Swaps on a Small Helical Binder for a SiaC-Family Phosphoprotein

The surface this binder covers is a face built almost entirely from helices. Its middle is greasy, with valine, methionine, leucine, isoleucine and a tryptophan. Lysines and acidic residues lie around and among them, so a binder here meets both oily ground and charge. The target is a SiaC family regulatory phosphoprotein domain-containing protein from Bacteroidota, and the sequence shown may be one domain of it. The binder is a 78-residue minibinder. Every structure and every binding outcome here comes from computation; none was measured at the bench.

Target sequence: MRHLQISGTQYSPNVDFDPEARVLSLSGISRPENTIEFYEPVLAWLEEFLDSEKQRPAGGKPVQLDINMDYINSISVKYIMGIILKCQQELKSHNGLSVNWYYVEGDEEGRAWGEDMEAIAGIDFNLIEKTA
Starting binder sequence: REEELMEKIREKMVEAFFSDDPEEKMQDLANFIRTNADPGDPDTNRYIPLFFFLHFILLGDDEEALEEFARLFARFLR

In silico complex, binder last:
Amino acid sequence: MRHLQISGTQYSPNVDFDPEARVLSLSGISRPENTIEFYEPVLAWLEEFLDSEKQRPAGGKPVQLDINMDYINSISVKYIMGIILKCQQELKSHNGLSVNWYYVEGDEEGRAWGEDMEAIAGIDFNLIEKTA
Amino acid sequence: REEELMEKIREKMVEAFFSDDPEEKMQDLANFIRTNADPGDPDTNRYIPLFFFLHFILLGDDEEALEEFARLFARFLR
């Protein structure tokens, strides 16, 4: 399965989904002009990856999902939440999911989004404070 | 019993998130909370902010929806 790499811009996030390392990373800024168009190939790749992950032997390490965003507009929050929930729902009875949610020091909204998504996903995130 | 209710609420949130009809599913969730949660239970306060967050993500910032949400909270929290 190919490594999904999309370079970030001032409008769209950096995507680095490594199927060999089993580390899925989003970072930077998400306010794409067409949010559906940007995330559609990411979600299609994710579906294929999760199908493969469900075939892995039990007892392995969880998939690591890093959400390291500097800015997320309201529409993008839905897509990021969709990625998290899809991973958790499909991996929870397999090797599992580990989420690192980064938020900028002093950004109470960014932290609150992580806490809310954690509660809905039904797993504990690693909520990681970062300096600006 | 509490863990069972929390898990059912969480499952309904996920169901609503992936639904083709999120408005219907959010109404189902509100009815489930109203019917099954104890208004005097401190854990009830955990569900209301999450309901609000999910409703905003799925259905946006609609004045009519905000009024329904405010009525739901007022009745539930009294």

Two binder helices do the touching at the start. On helix 1, Arg10 hydrogen-bonds to the backbone of the target's Ile120 and Ala121, packs on Ile120 and Gly122, and sits near Lys92, a like charge. Met13 also packs on Ile120, Val14 on Gln89, Phe17 on Lys78, Met81, Gly82 and Leu85, and Phe18 on Leu85 and Lys86. On helix 3, Leu50 packs on Asp116, Ala119 and Ile120. Phe53 covers Val77, Met81, Trp113, Asp116, Met117 and Ile120, while Phe56 meets Ser74 and Ile57 meets Val77 and Lys78. This design is the first incumbent; each variant below is compared with the incumbent of its moment.

Q: True or false: compared with the incumbent, R10M changes binding to the target very little.
A: False; binding is predicted to deteriorate greatly, and the incumbent stays. The model no longer settles on a trustworthy placement for Met10. Arg10 had hydrogen bonds to the backbone of the target's Ile120 and Ala121. Methionine is similarly long but uncharged and cannot make them, which probably contributes.

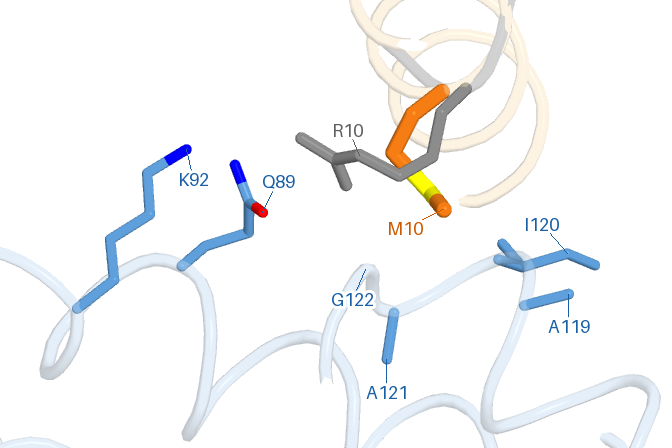
R10M laid onto the earlier design's pose, with the old side chain gray, the new one orange and target residues including Lys92, Ile120, Ala121 and Gly122 blue. Throughout, dashed lines are the polar contacts of just the one model drawn; a bond that most other predictions lack is treated as absent in the text.

Q: Is binding to the target enhanced by the R10F variant?
A: No, it is predicted to be much diminished, so Arg10 stays. Again the model gives no reliable interface. Phenylalanine offers a broad greasy ring but no charge and no hydrogen-bonding group, so, as an inference, it cannot replace what arginine does beside the target's Ile120 and Ala121.

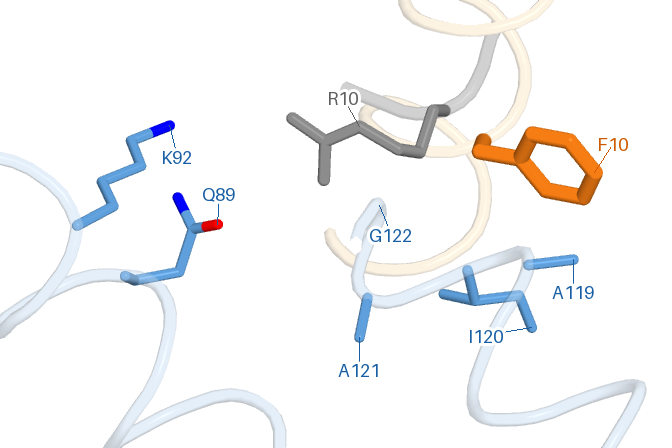
R10F laid onto the earlier design's pose, with the target's Gln89, Lys92, Ile120, Ala121 and Gly122 among the residues drawn.

Q: Is this binder a worse binder after F17L than the incumbent is?
A: Yes, it is predicted to bind far worse, and Phe17 is kept. Phe17 packs on the target's Lys78, Met81, Gly82 and Leu85; with Leu17 the complex is no longer modelled with any certainty. Leucine is greasy too, so oiliness alone seems not to be enough. The likely loss is the size and flat aromatic face of the ring.

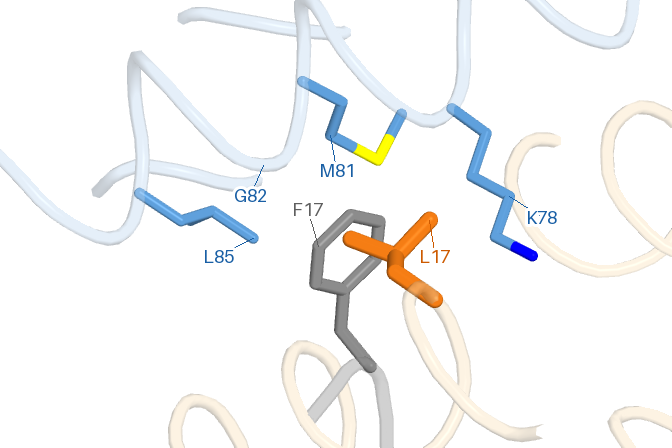
F17L beside the target's Lys78, Met81, Gly82 and Leu85.

Q: True or false: compared with the incumbent, E63K changes binding to the target very little.
A: True, by prediction; the incumbent stays. Position 63 is on helix 4, and neither the glutamate nor the lysine has a lasting contact with the target. Even a full reversal of charge appears to matter little this far from the interface.

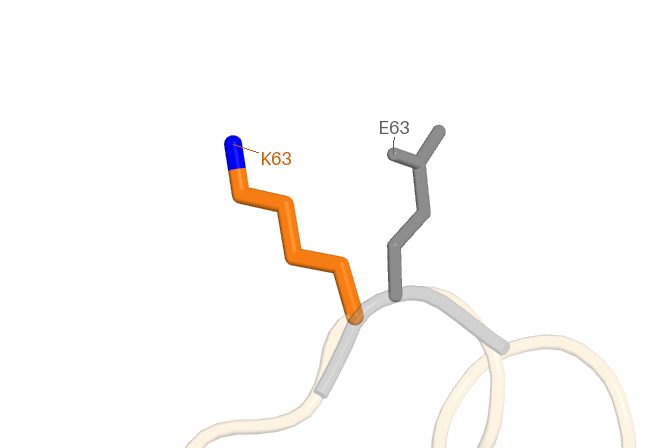
E63K, with no target residue close enough to be drawn.

Q: Is binding to the target enhanced by the I57V/F69Y/L77M variant?
A: Yes, it is predicted to be enhanced, and all three swaps are carried forward. On helix 3, Val57 still packs on the target's Lys78 but gives up Val77. On helix 4, positions 69 and 77 have no steady target contact before or after. Phe53 also loses its packing on Trp113. The contacts therefore do not explain the gain, and no single swap can be given the credit.

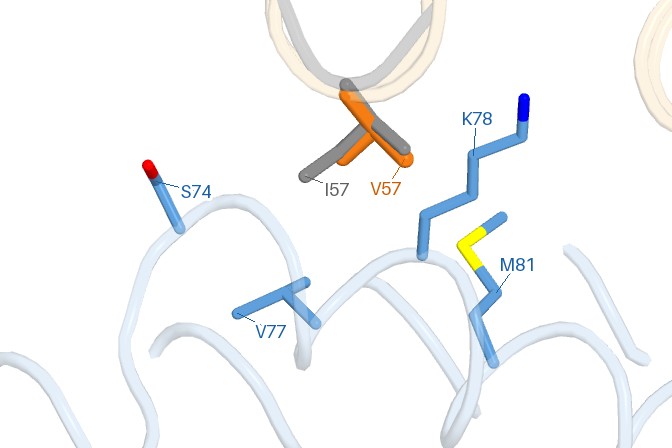
I57V, with the target's Ser74, Val77, Lys78 and Met81.

Q: Is this binder a worse binder after R10Y/L50E/F56Q than the incumbent is?
A: Yes, it is predicted to be much worse, and none of the three is kept. Tyr10 still packs on the target's Ile120 but loses arginine's hydrogen bonds. Glu50 packs on Asp116 and Ala119 but no longer on Ile120, and Gln56 loses Ser74. Glu50 also brings a negative charge close to the negative Asp116, a plausible penalty, though the three effects cannot be separated.

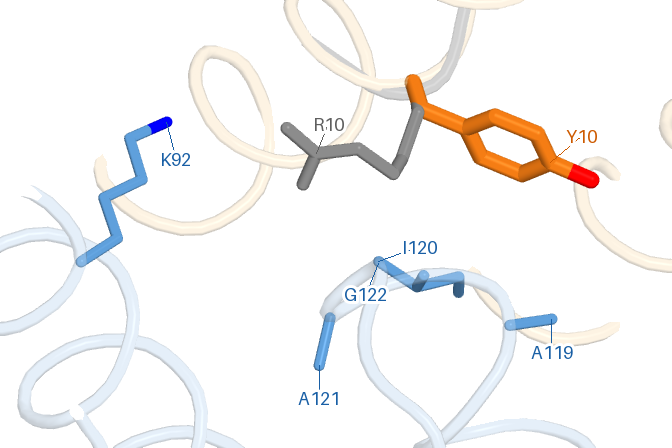
R10Y, with the target's Lys92, Ala119, Ile120, Ala121 and Gly122.

Q: True or false: compared with the incumbent, R10N/F53R/L58A changes binding to the target very little.
A: False; binding is predicted to deteriorate severely, and the incumbent stands. No dependable pose emerges. In the incumbent, Phe53 packs on the target's Met81, Asp116, Met117 and Ile120, while Leu58 only grazes Lys78. A charged arginine in place of Phe53 probably suits those greasy neighbors poorly, but the shorter Asn10 and the small Ala58 may share the blame.

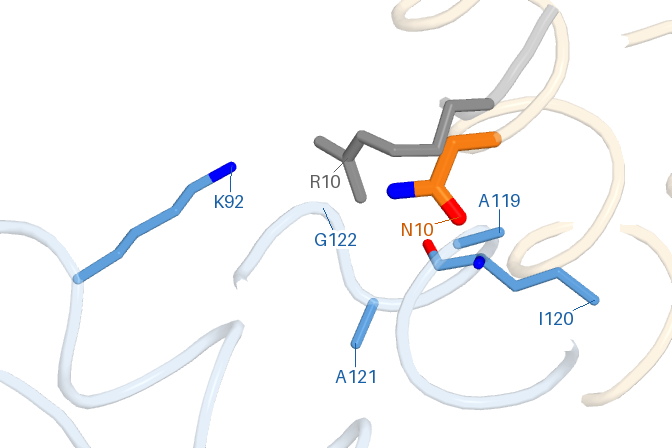
R10N laid onto the earlier design's pose, with the target's Lys92, Ala119, Ile120, Ala121 and Gly122.

Q: Is binding to the target enhanced by the R46K variant?
A: No, it is predicted to be essentially unaltered, so Arg46 remains. At the start of helix 3, neither side chain holds a steady contact with the target here, and the positive charge is the same. Phe53 does regain Trp113, and Leu54 picks up Ile120, but these bring no predicted benefit.

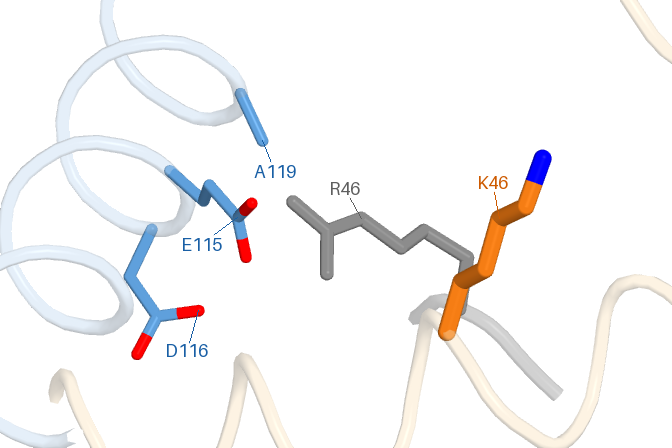
R46K, with the target's Glu115, Asp116 and Ala119.

Q: Is this binder a worse binder after F56W than the incumbent is?
A: No, it is predicted to bind better, and Trp56 joins the incumbent. Phe56 packs on the target's Ser74 only; Trp56 keeps that contact and adds Val77 and Trp113. Nearby, Val57 gains Met81. The larger aromatic side chain probably helps by covering more of this greasy patch, and since the swap is made alone, the gain belongs to it.

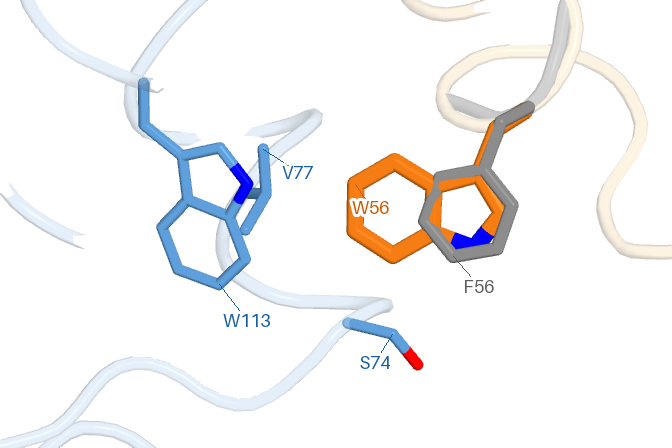
F56W beside the target's Ser74, Val77 and Trp113.

Q: True or false: compared with the incumbent, F17I changes binding to the target very little.
A: False; binding is predicted to deteriorate markedly, and Phe17 stays. Ile17 keeps Met81 but loses the target's Lys78, Gly82 and Leu85. The binder shifts its other contacts: Glu7 forms a salt bridge with Lys92, Val14 reaches Leu85 and Phe18 reaches Gly82, while Arg10 loses its backbone hydrogen bonds. The gains do not make up for the losses. As with leucine, a greasy side chain without the ring seems to cover too little.

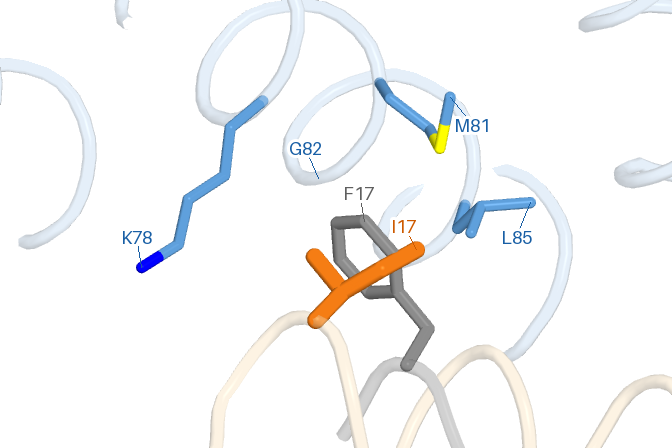
F17I beside the target's Lys78, Met81, Gly82 and Leu85.

Q: Is binding to the target enhanced by the R10A/F17Y/F53Y variant?
A: No, it is predicted to be greatly diminished, and the incumbent holds. The model cannot place this complex convincingly. Ala10 removes arginine's charge and reach, while the two tyrosines keep their rings but add polar hydroxyls to side chains resting on greasy target residues. Any of these could hurt; the variant does not say which does.

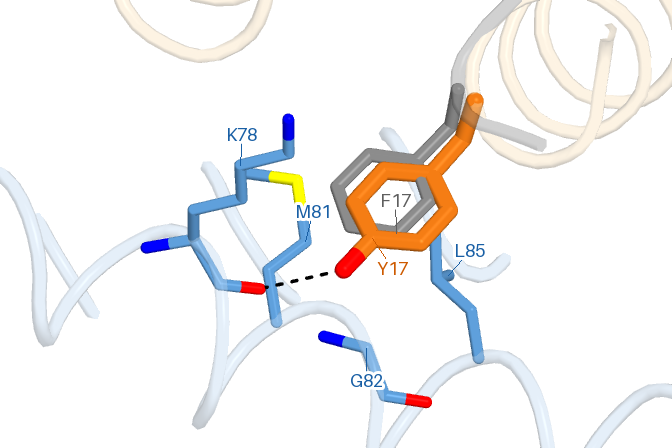
F17Y beside the target's Lys78, Met81, Gly82 and Leu85.

Q: Is this binder a worse binder after P49S than the incumbent is?
A: No, the prediction is that it binds better, and Ser49 is carried forward. Position 49, on helix 3, has no lasting contact with the target as proline or as serine. The one recorded change is a loss: Arg10 gives up its hydrogen bond to the backbone of the target's Ile120. The contacts leave this improvement unexplained.

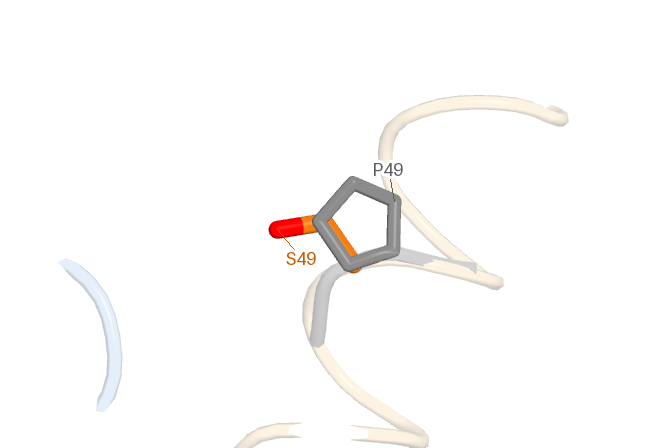
P49S, with no target residue close enough to be drawn.

Q: True or false: compared with the incumbent, R10K/F17N/L50Q changes binding to the target very little.
A: False; binding is predicted to fall sharply, and the swaps are dropped. No believable interface is modelled. Arg10 now packs on the target's Ile120 and Gly122, and Lys10 would at least keep the positive charge. Asn17 and Gln50, though, put polar groups where Phe17 and Leu50 pack on greasy residues, a likely but unisolated cause.

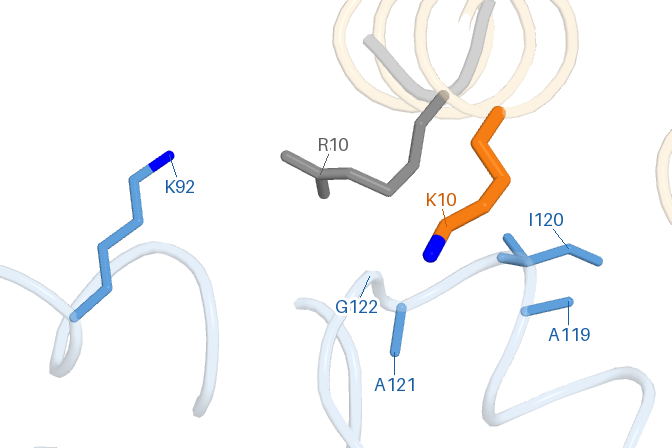
R10K, with the target's Lys92, Ala119, Ile120, Ala121 and Gly122.

Q: Is binding to the target enhanced by the V14A/L50V/L58I variant?
A: No, it is predicted to be heavily diminished, and the incumbent stays. Ala14 only skims the target's Gln89, where Val14 packs. Val50 keeps Ile120 but loses Asp116 and Ala119, and Ile58 touches Lys78 as lightly as leucine did. Leu54 gains Ile120, while Phe18 loses Lys86. The smaller side chains at 14 and 50 probably leave the surface less well covered, though their shares are unknown.

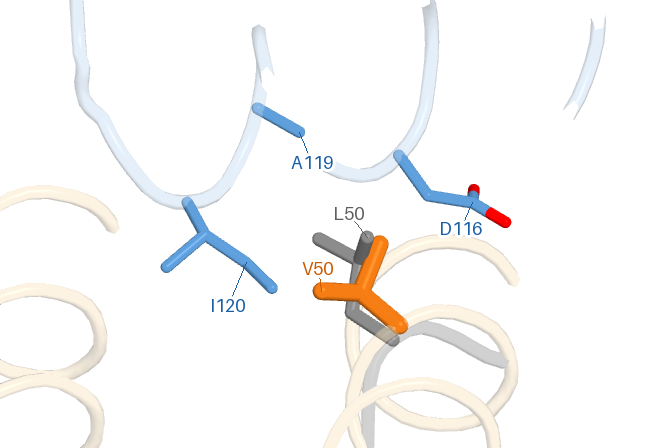
L50V beside the target's Asp116, Ala119 and Ile120.

Q: Is this binder a worse binder after L58W than the incumbent is?
A: Yes, it is predicted to be far worse, and Leu58 stays. Leu58, near the end of helix 3, has only a light touch on the target's Lys78, yet with Trp58 the model loses a trustworthy pose. The much bulkier side chain may simply not fit there, whether against the target or within the binder.

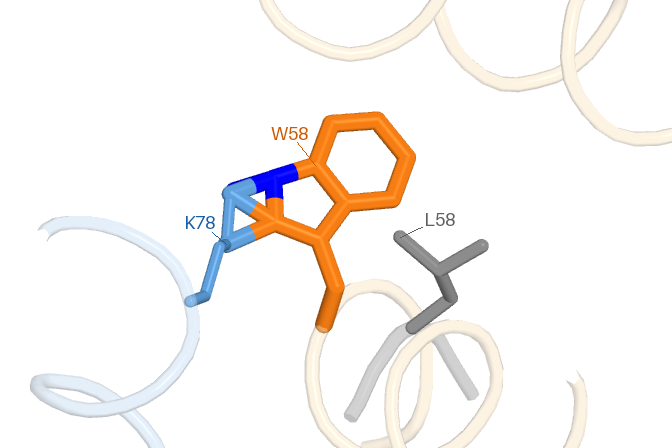
L58W, with the target's Lys78.

Q: True or false: compared with the incumbent, F17A/L50F/F53H changes binding to the target very little.
A: False; binding is predicted to deteriorate badly, and nothing is carried forward. The pose cannot be trusted. Ala17 removes nearly all the bulk that rests on the target's Lys78, Met81, Gly82 and Leu85, and His53 is smaller and more polar than phenylalanine. Both are likely handicaps, but the larger Phe50 may add its own.

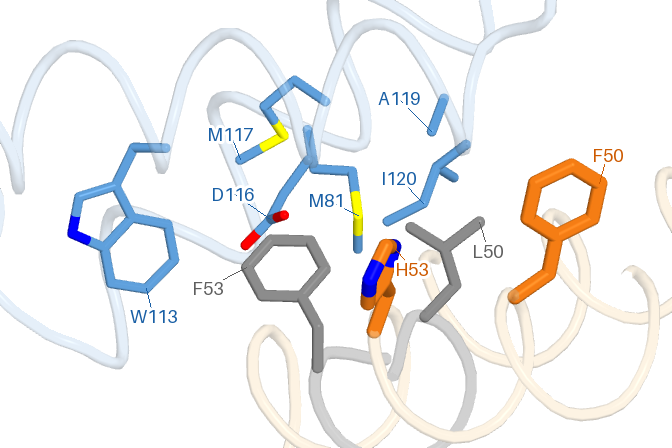
F53H and L50F, with the target's Met81, Trp113, Asp116, Met117, Ala119 and Ile120.

Q: Is binding to the target enhanced by the F18Q variant?
A: No, it is predicted to be diminished, though less drastically than in many other variants, and Phe18 stays. Gln18 gains a hydrogen bond to the target's Gln89 but loses the packing on Leu85 and Lys86. Val14 also comes off Gln89, and Phe53 and Val57 come off Met81. One polar contact probably does not repay the lost greasy cover.

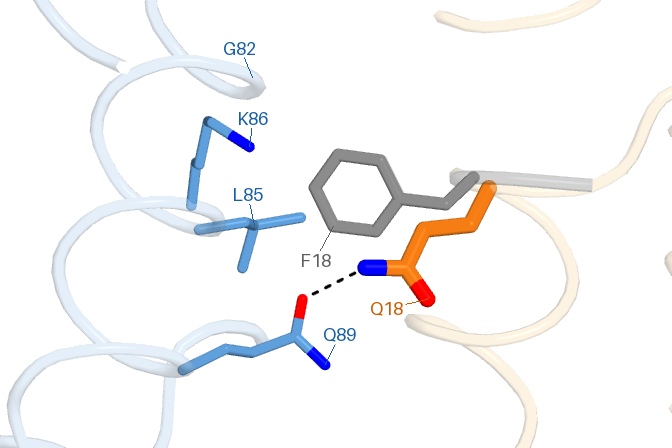
F18Q, with the target's Gly82, Leu85, Lys86 and Gln89.

Q: Is this binder a worse binder after V14I/F18L/F53M than the incumbent is?
A: Yes, it is predicted to bind much worse, and the incumbent is unchanged. Ile14 only grazes the target's Leu85, Gln89 and Ile120, and Leu18 just brushes Gln89. Met53 keeps Met81, Asp116 and Ile120 but loses Trp113 and Met117, while Trp56 loses Val77. All three new side chains are greasy, so the loss of two aromatic rings is a likely factor, not an isolated one.

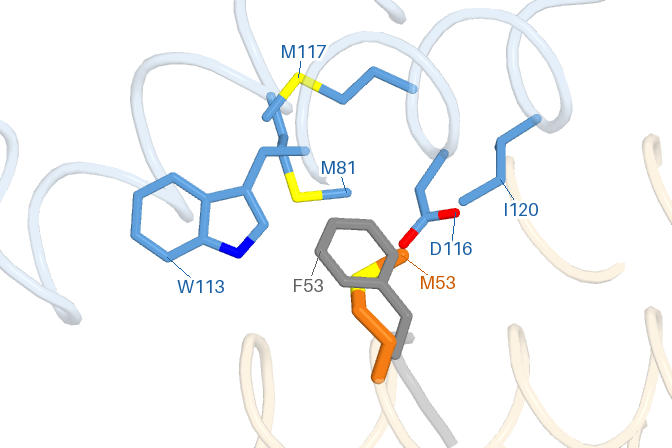
F53M beside the target's Met81, Trp113, Asp116, Met117 and Ile120.

The best design overall is the P49S variant, which also carries I57V/F69Y/L77M and F56W. It is predicted to bind far better than the starting design.

Final binder sequence: REEELMEKIREKMVEAFFSDDPEEKMQDLANFIRTNADPGDPDTNRYISLFFFLHWVLLGDDEEALEEYARLFARFMR

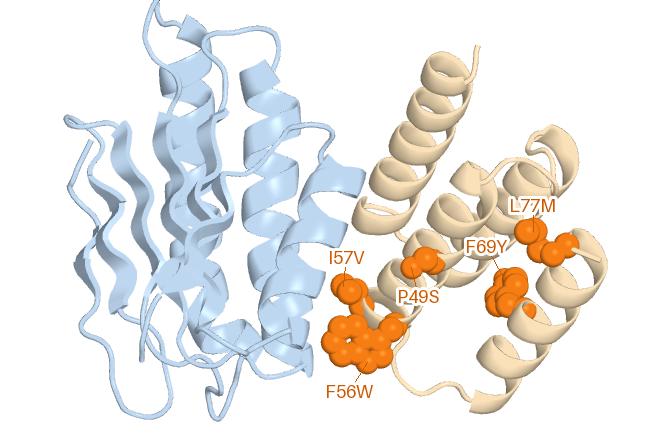
The whole final complex, with the target pale blue, the binder pale orange and the side chains that differ from the start shown as orange spheres.

What does this target want from a binder? The predictions favor large aromatic side chains over its greasy helical face. Phe17 is the clearest case: leucine and isoleucine each fail there alone, and tyrosine, asparagine and alanine fail in company. Phe18 also earns its place, since glutamine alone is worse. At 56, tryptophan beats phenylalanine by reaching the target's Val77 and Trp113. Phe53 spans much of the same patch and is best kept, though its replacements were tried only alongside other swaps.

Around these, the predictions favor medium-sized greasy residues: Leu50 against the target's Asp116, Ala119 and Ile120, and Val14 against Gln89. The evidence for both comes from combined swaps. A negative charge at 50, near Asp116, looks unwise. Leu58 should not become tryptophan. Met13, which packs on Ile120, was never varied.

Arg10 is worth keeping beside Ile120 and Gly122. Methionine and phenylalanine each fail there alone, and no combination replacing it does better. Its hydrogen bonds are only a partial explanation, because the final design no longer shows them.

Away from the contacts, position 63 tolerates a change of charge. Arg46 accepts lysine when it touches nothing, but in the final model it forms a salt bridge with Asp116 and a hydrogen bond to the backbone of Glu115, so a positive charge there is sensible. Ser49 helps for reasons the contacts do not show, and Val57, Tyr69 and Met77 are supported only as a set.